Mutating a nanobody against an orphan protein from Paraglaciecola

The target was an orphan protein from Paraglaciecola, possibly a single domain of it.

Target sequence: MKLIVGIIAGLVVFNSAANQSTNSAGSLNSTELVKIKKHYEQCVFEKGKLILKKSNLRDAMDFAPLACKKDLLQAKKYFLDRSMKIEVIEQLVDSIEEGIKIDLANELIKTF

Starting nanobody, numbered sequentially along the chain: EVQLVESGGGLVQAGGSLRLSCVASGIDVNLHALAWYRQPPGNERDWVATIYKENTFYADSVKGRFTVSRDNAKNTLYLQMNSLEPEDTATYYCWDYYNIIWGQGTLVTVSS

Folding the sequences together gives this model.
Amino acid sequence: MKLIVGIIAGLVVFNSAANQSTNSAGSLNSTELVKIKKHYEQCVFEKGKLILKKSNLRDAMDFAPLACKKDLLQAKKYFLDRSMKIEVIEQLVDSIEEGIKIDLANELIKTF
Amino acid sequence: EVQLVESGGGLVQAGGSLRLSCVASGIDVNLHALAWYRQPPGNERDWVATIYKENTFYADSVKGRFTVSRDNAKNTLYLQMNSLEPEDTATYYCWDYYNIIWGQGTLVTVSS
């Protein structure tokens, strides 16, 4: 006695109205993080140059990063929104701030 | 120019060990927060480990099995992977949080 088993053909469904962006939350978005860092860097460099012109190098180094703290906190928010561990986030934010301070020093000494 | 180049990937049996290297140029591996990420086949990149200053941090899935470290003389970041499991199969990337740059990756395949 022979048994015949029918197989259902695959269905292809086209969704012509899917205009949703793929919300992939896995890895860091390099483009967005670059924008945030650049905005912070621009703020710090603008404030540093202004303070140097009106005061001295020590004041520029001390106060330009402080004046731009709101922009640094955007980087912290970016990491928080991606469910990173808080203790790691604090290390990353410190790394960004310290790196920008080094770059500020190098930028300001060009005029000497 | 900042560059990160991973190496040391390959085929290894479950329970085995492997050490990955990430050679940096254009930066000092001591100055910035650096990390290992991995991308399993068909999945997003997942965080593995971060190193900054004297501090190291690990994803829960790799704690006790993986160790991140660096060699300042060789300007190289390492990932020592022990007790490897098939779910550790992925392309492993190093990442620089300050310069916002990835390496090209090195493939690790863990067979049963």

Every structure and outcome here is a model's prediction, and none was measured in a laboratory.

Step 1. The binder was mutated from A to I at position 33, F to V at 57 and Y to W at 98. The predicted verdict was a greatly impaired binder. Originally, A33 made a backbone hydrogen bond to target S95, F57 lay against target E87, V88 and Q91, and Y98 reached target K37, I96, G99, I100 and D103. The variant could not be placed reliably, and no single mutation could be blamed.

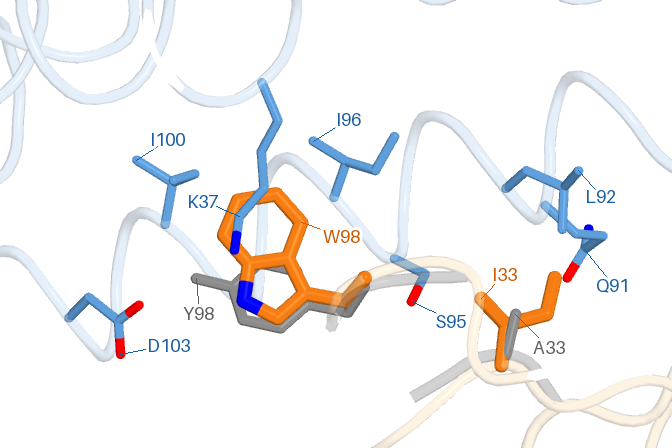
Y to W at 98 and A to I at 33, overlaid on the earlier pose near target K37, S95 and D103, with old side chains gray, new ones orange and target residues blue. Dashes in these pictures mark polar contacts in a single prediction; the text goes by what most predictions agree on, which may be fewer bonds.

Step 2. A to G at position 33, in CDR1, was expected to lower affinity sharply. The model found no dependable pose. Glycine can still form a backbone hydrogen bond like that to target S95, so the loss may have reflected a floppier backbone or the missing methyl group.

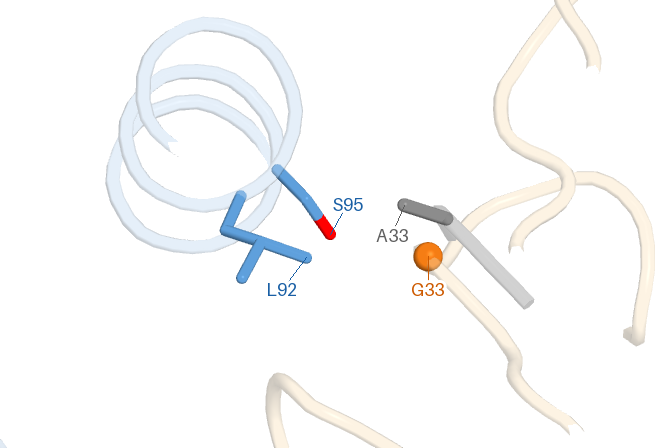
A to G at 33, beside target L92 and S95.

Step 3. In this model, T to R at position 50, N to F at 55 and Y to N at 97 appeared to leave the binder much worse at binding. T50 had rested against target V88, N55 had hydrogen-bonded to target Q91, and Y97 had covered target L92. No convincing complex formed. Putting charged or polar groups beside hydrophobic residues was one plausible cost.

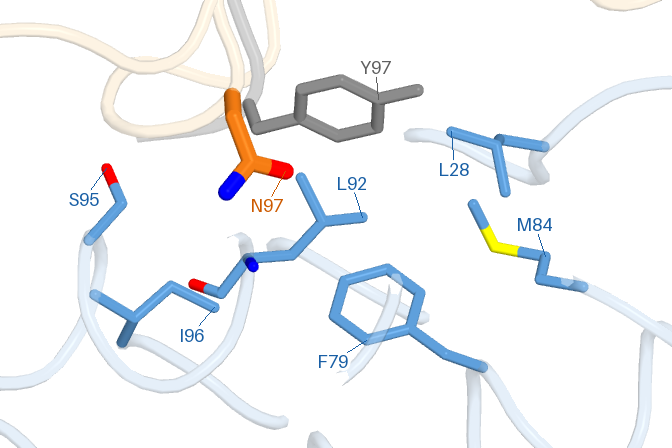
Y to N at 97, overlaid on the earlier pose near target F79, M84 and L92.

Step 4. Modeling suggested that, with Y to L at position 98, the binder lost much of its affinity. This CDR3 tyrosine had nestled against target K37, I96, G99 and I100 and hydrogen-bonded to target D103 and the G99 backbone. Leucine, shorter and without a hydroxyl, probably could not do both jobs, and its pose was uncertain.

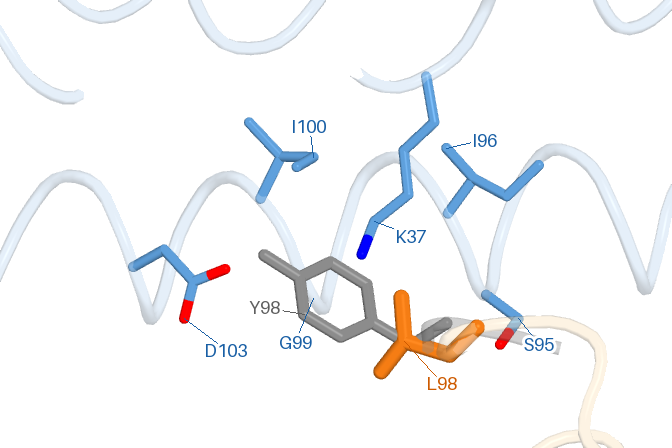
Y to L at 98, among target K37, I96, G99, I100 and D103.

Step 5. With Y to K at position 98, the predicted grip was far looser than before. Lysine might in principle pair with target D103, but no trustworthy pose emerged. It lacked the flat ring and would have brought a positive charge near target K37.

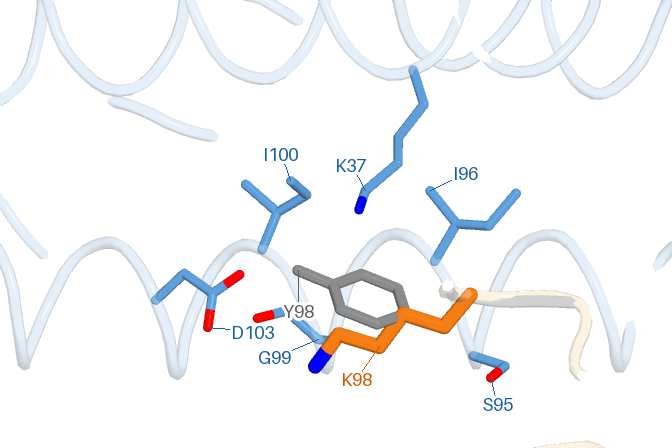
Y to K at 98, overlaid on the earlier pose near target K37, I96 and D103.

Step 6. For H to F at position 32, the computed strength of binding grew. Both side chains only grazed target S95 and G99, so direct contacts explained little. Elsewhere, binder Y37 gained contact with target G26, and binder W95 with target L33. The more hydrophobic ring may have helped seat CDR1. This variant became the working design.

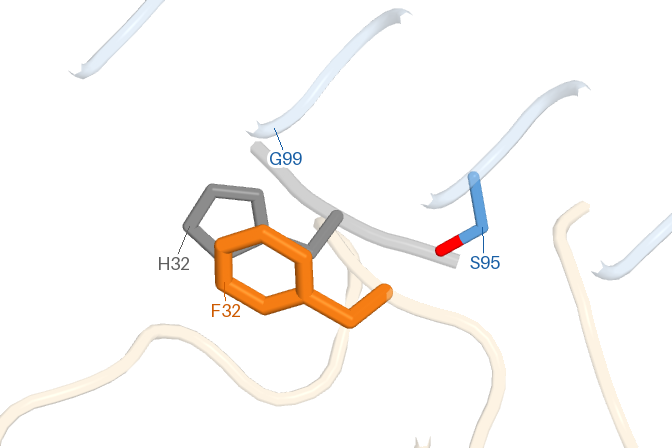
H to F at 32, beside target S95 and G99.

Step 7. Y to I at position 52, Y to E at 97 and Y to L at 98 gave a predicted verdict of severely impaired binding. Binder Y52 had lain along target Q91, D94 and S95, hydrogen-bonding to D94. It disappeared along with the rings facing target L92 and I96, and the model could not settle on a complex. The mutation at 98 had already been costly alone, so the other two could not be judged.

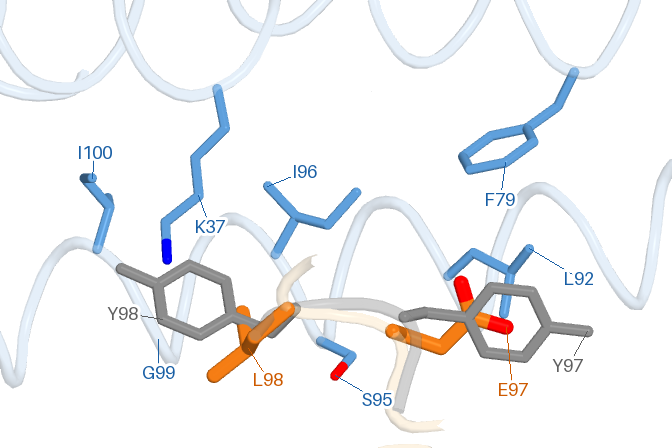
Y to L at 98 and Y to E at 97, overlaid on the earlier pose near target K37, L92 and I96.

Step 8. Y to F at position 98 was expected to lower affinity greatly. Only the hydroxyl was removed, yet the pose became unreliable. In the working design, Y98 hydrogen-bonded to target D103 and the backbone of target G99 and I100. The hydroxyl therefore seemed essential, consistent with the results for leucine and lysine.

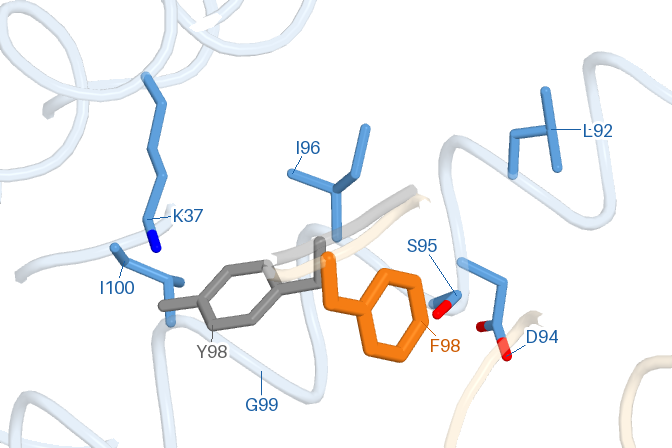
Y to F at 98, overlaid on the earlier pose near target K37, I96, G99 and I100.

Step 9. In this model, L to Y at position 31, K to G at 53 and N to G at 55 left the binder far worse at binding. L31 had only brushed target S95 and I102, but K53 had formed a salt bridge with target D94, and N55 a hydrogen bond with target Q91. No credible pose remained. The glycines removed those side chains and may have loosened CDR2, though no effect was isolated.

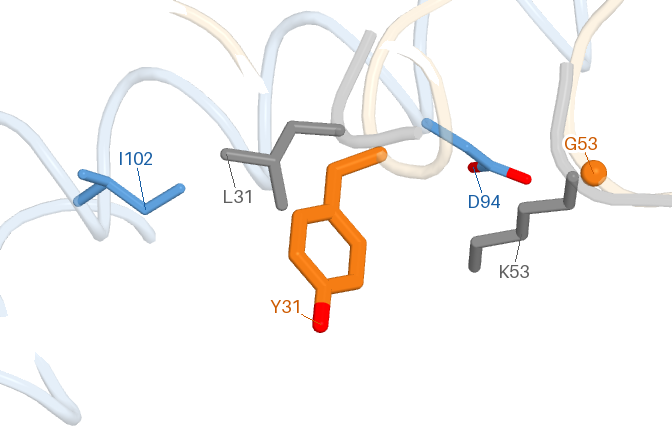
L to Y at 31 and K to G at 53, with target I102 and D94.

Step 10. Modeling suggested that, with N to E at position 99, the binder lost a great deal of affinity. The asparagine had scarcely met target K37, whereas the glutamate formed a salt bridge with it. However, the pose shifted. Binder Y37 and W95 lost their contacts with target G26 and L33, and binder Y58 lost its backbone hydrogen bond to target K85. The new charge pair apparently could not repay those losses.

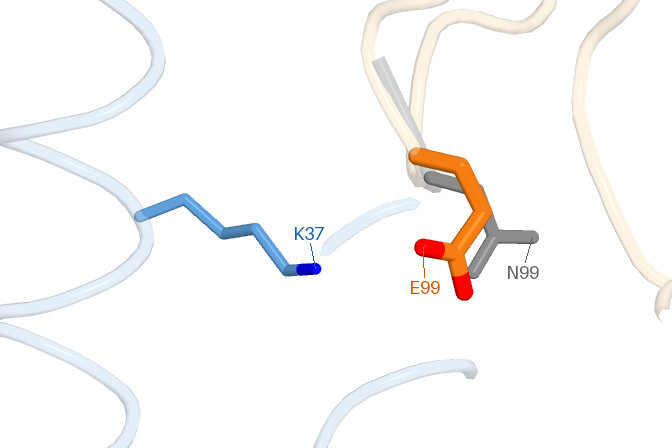
N to E at 99, beside target K37.

Step 11. With Y to F at position 52, the modeled grip was looser than before. The ring still lay along target Q91, D94 and S95, but its hydrogen bond to D94 was gone. Binder K53 switched its salt bridge from target D94 to E98, and binder W47 and Y97 gained contacts with target K85 and M84. These evidently did not make up for the hydroxyl.

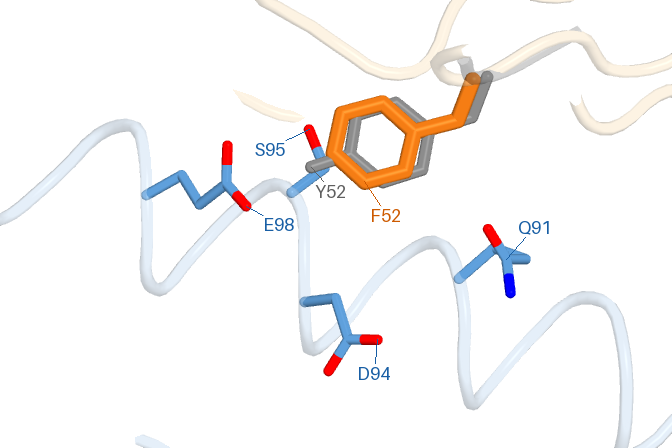
Y to F at 52, with target Q91, D94, S95 and E98.

Step 12. For W to F at position 95, the predicted strength of binding rose. Tryptophan had pressed against target L28 and L33, while phenylalanine only skimmed target S30 and L33. The contacts did not explain the gain, although a smaller ring may have fitted more easily. The mutation joined F32 in the working design.

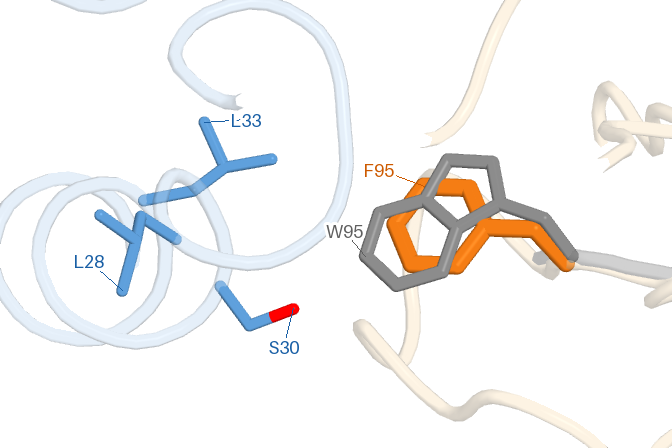
W to F at 95, near target L28, S30 and L33.

Step 13. Y to W at position 52, F to Y at 57 and Y to L at 98 drew a computed verdict of heavily impaired binding. The complex could not be modeled with confidence. Binder Y52 had by then been hydrogen-bonding to both target D94 and the S95 backbone, and F57 had covered target V88. Losing Y98 was probably damaging enough to mask the other mutations.

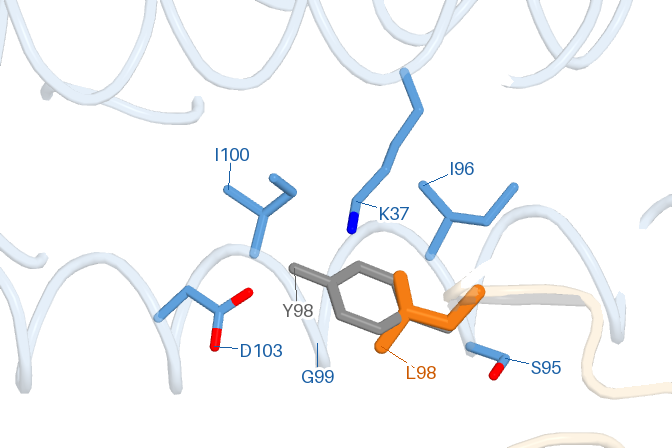
Y to L at 98, overlaid on the earlier pose near target K37, I96 and D103.

Step 14. F to I at position 57 was expected to leave affinity about the same. Isoleucine met the same target residues, E87, V88 and Q91, suggesting that this spot needed hydrophobic bulk more than a ring. Binder N55 lost its hydrogen bond and packing with target Q91 at no apparent net cost. The working design kept F57.

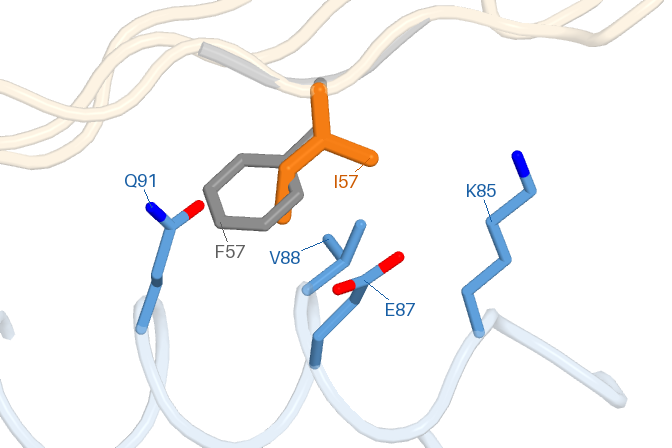
F to I at 57, with the old binder overlaid on the new pose near target E87, V88 and Q91.

Step 15. In this model, Y to T at position 52 appeared to leave the binder much worse at binding. Threonine touched and hydrogen-bonded to target Q91 but no longer reached D94 or S95. The pose moved, and binder K53 lost its salt bridge to target D94. Taken with step 11, this suggested that the position needed both the ring and the hydroxyl at its tip.

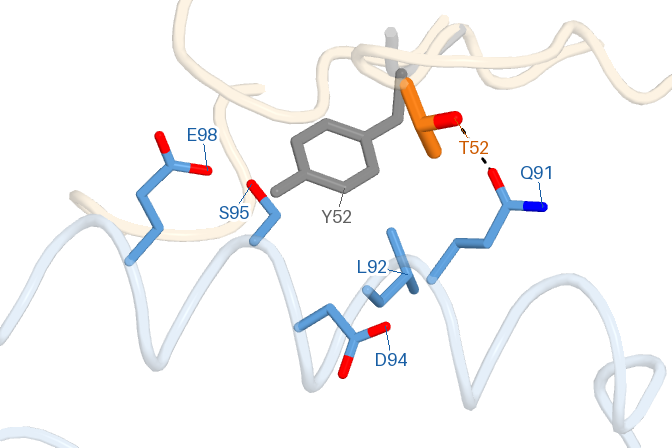
Y to T at 52, with target Q91, D94 and S95.

Step 16. Modeling suggested that, with D to N at position 28, F to I at 57 and I to V at 101, the binder gained affinity. Binder positions 28 and 101 made no lasting target contact before or after, and I57 kept its predecessor's partners. Binder L31 gained contact with target I102, while binder N55 traded its earlier contacts with target Q91 for a backbone hydrogen bond. Since I57 alone had been neutral, the other mutations probably contributed indirectly, but neither could be singled out. All three entered the working design.

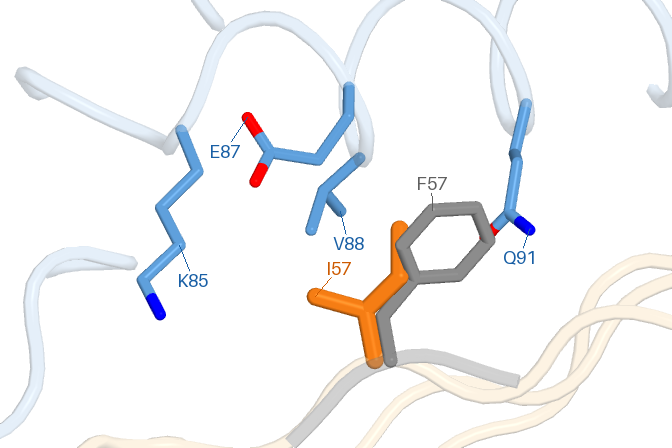
F to I at 57, beside target K85, E87, V88 and Q91.

Step 17. With Y to R at position 97, the predicted grip was far weaker. The tyrosine had leaned on target L92, and the arginine variant found no reliable placement. A charge was probably unwelcome on this hydrophobic surface.

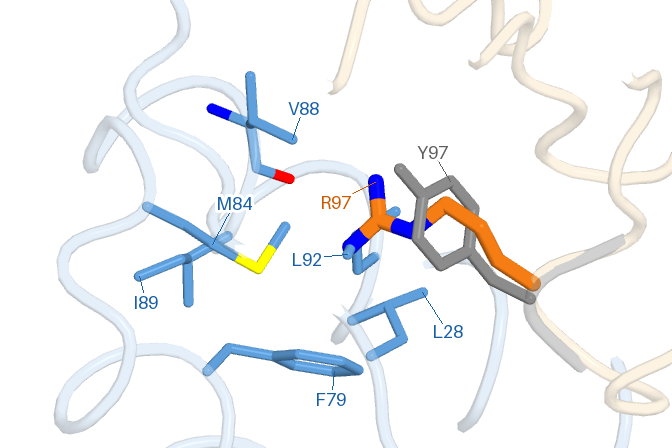
Y to R at 97, overlaid on the earlier pose near target F79, M84 and L92.

Step 18. For Y to V at position 97, the computed strength of binding shrank greatly. Valine kept contact with target L92 and added I96, but binder T50 came away from target V88, and binder Y52 lost its hydrogen bond to the target S95 backbone. Hydrophobicity alone was apparently insufficient.

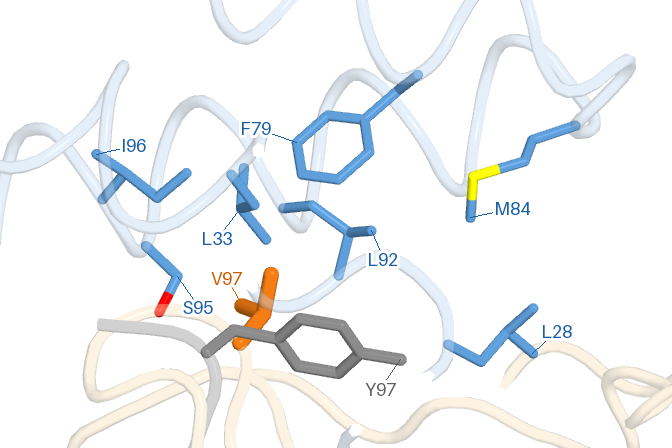
Y to V at 97, near target L92, S95 and I96.

Step 19. For Y to W at position 97, the predicted verdict was a greatly impaired binder. The larger ring reached target L28, L33, F79 and M84 as well as L92. Meanwhile, binder L31, Y37 and T50 lost contact with target I102, L28 and V88, respectively. With both smaller and larger hydrophobic residues costly, tyrosine seemed to be the size that let the surrounding interface close.

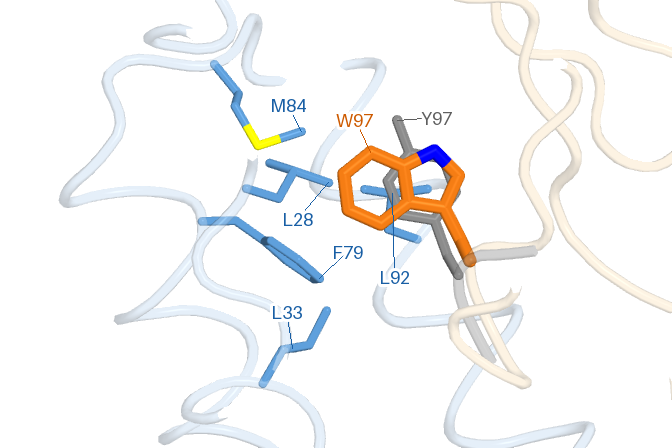
Y to W at 97, among target L28, L33, F79, M84 and L92.

The best design came from step 16 and was predicted to bind far better than the start, with a confidently modeled interface. It carried D to N at 28, H to F at 32, F to I at 57, W to F at 95 and I to V at 101.

Final sequence: EVQLVESGGGLVQAGGSLRLSCVASGINVNLFALAWYRQPPGNERDWVATIYKENTIYADSVKGRFTVSRDNAKNTLYLQMNSLEPEDTATYYCFDYYNIVWGQGTLVTVSS

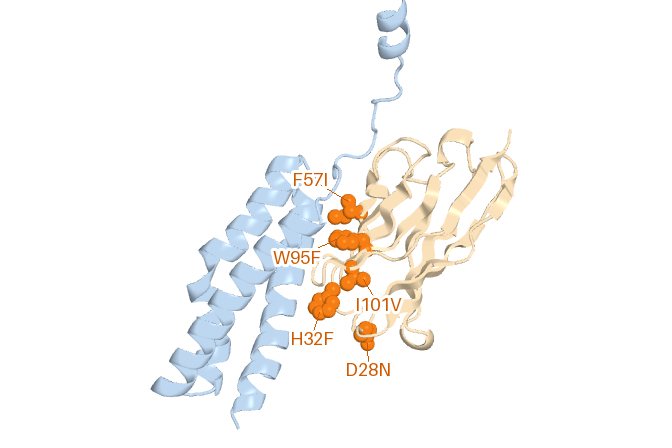
The final complex, with the target pale blue, the binder pale orange and the side chains that differ from the start as orange spheres.

The predictions favored a binder built around three tyrosines. Y98 supplied a ring against target K37, I96, G99 and I100 and a hydrogen bond to D103. Y52 did similar work along target Q91, D94 and S95, with binder K53 pairing with D94. Y97 covered target L92, apparently at just the size needed.

Around them, the predictions favored alanine over glycine at binder position 33, phenylalanine at 32 and 95, and either isoleucine or phenylalanine at 57. In the final model, F32 met target G99 and F95 met target L28. Several positions that were never varied also held the interface: binder W47, Y58 and D60 engaged target K85, and binder I100 lay against target S30, L33, V34 and K37.

The changes to avoid, by these predictions, were removing the hydroxyl at binder position 52 or 98, resizing or charging 97, and placing glutamate at 99. An added salt bridge or broader packing did not help when the rest of the binder lost contacts in exchange.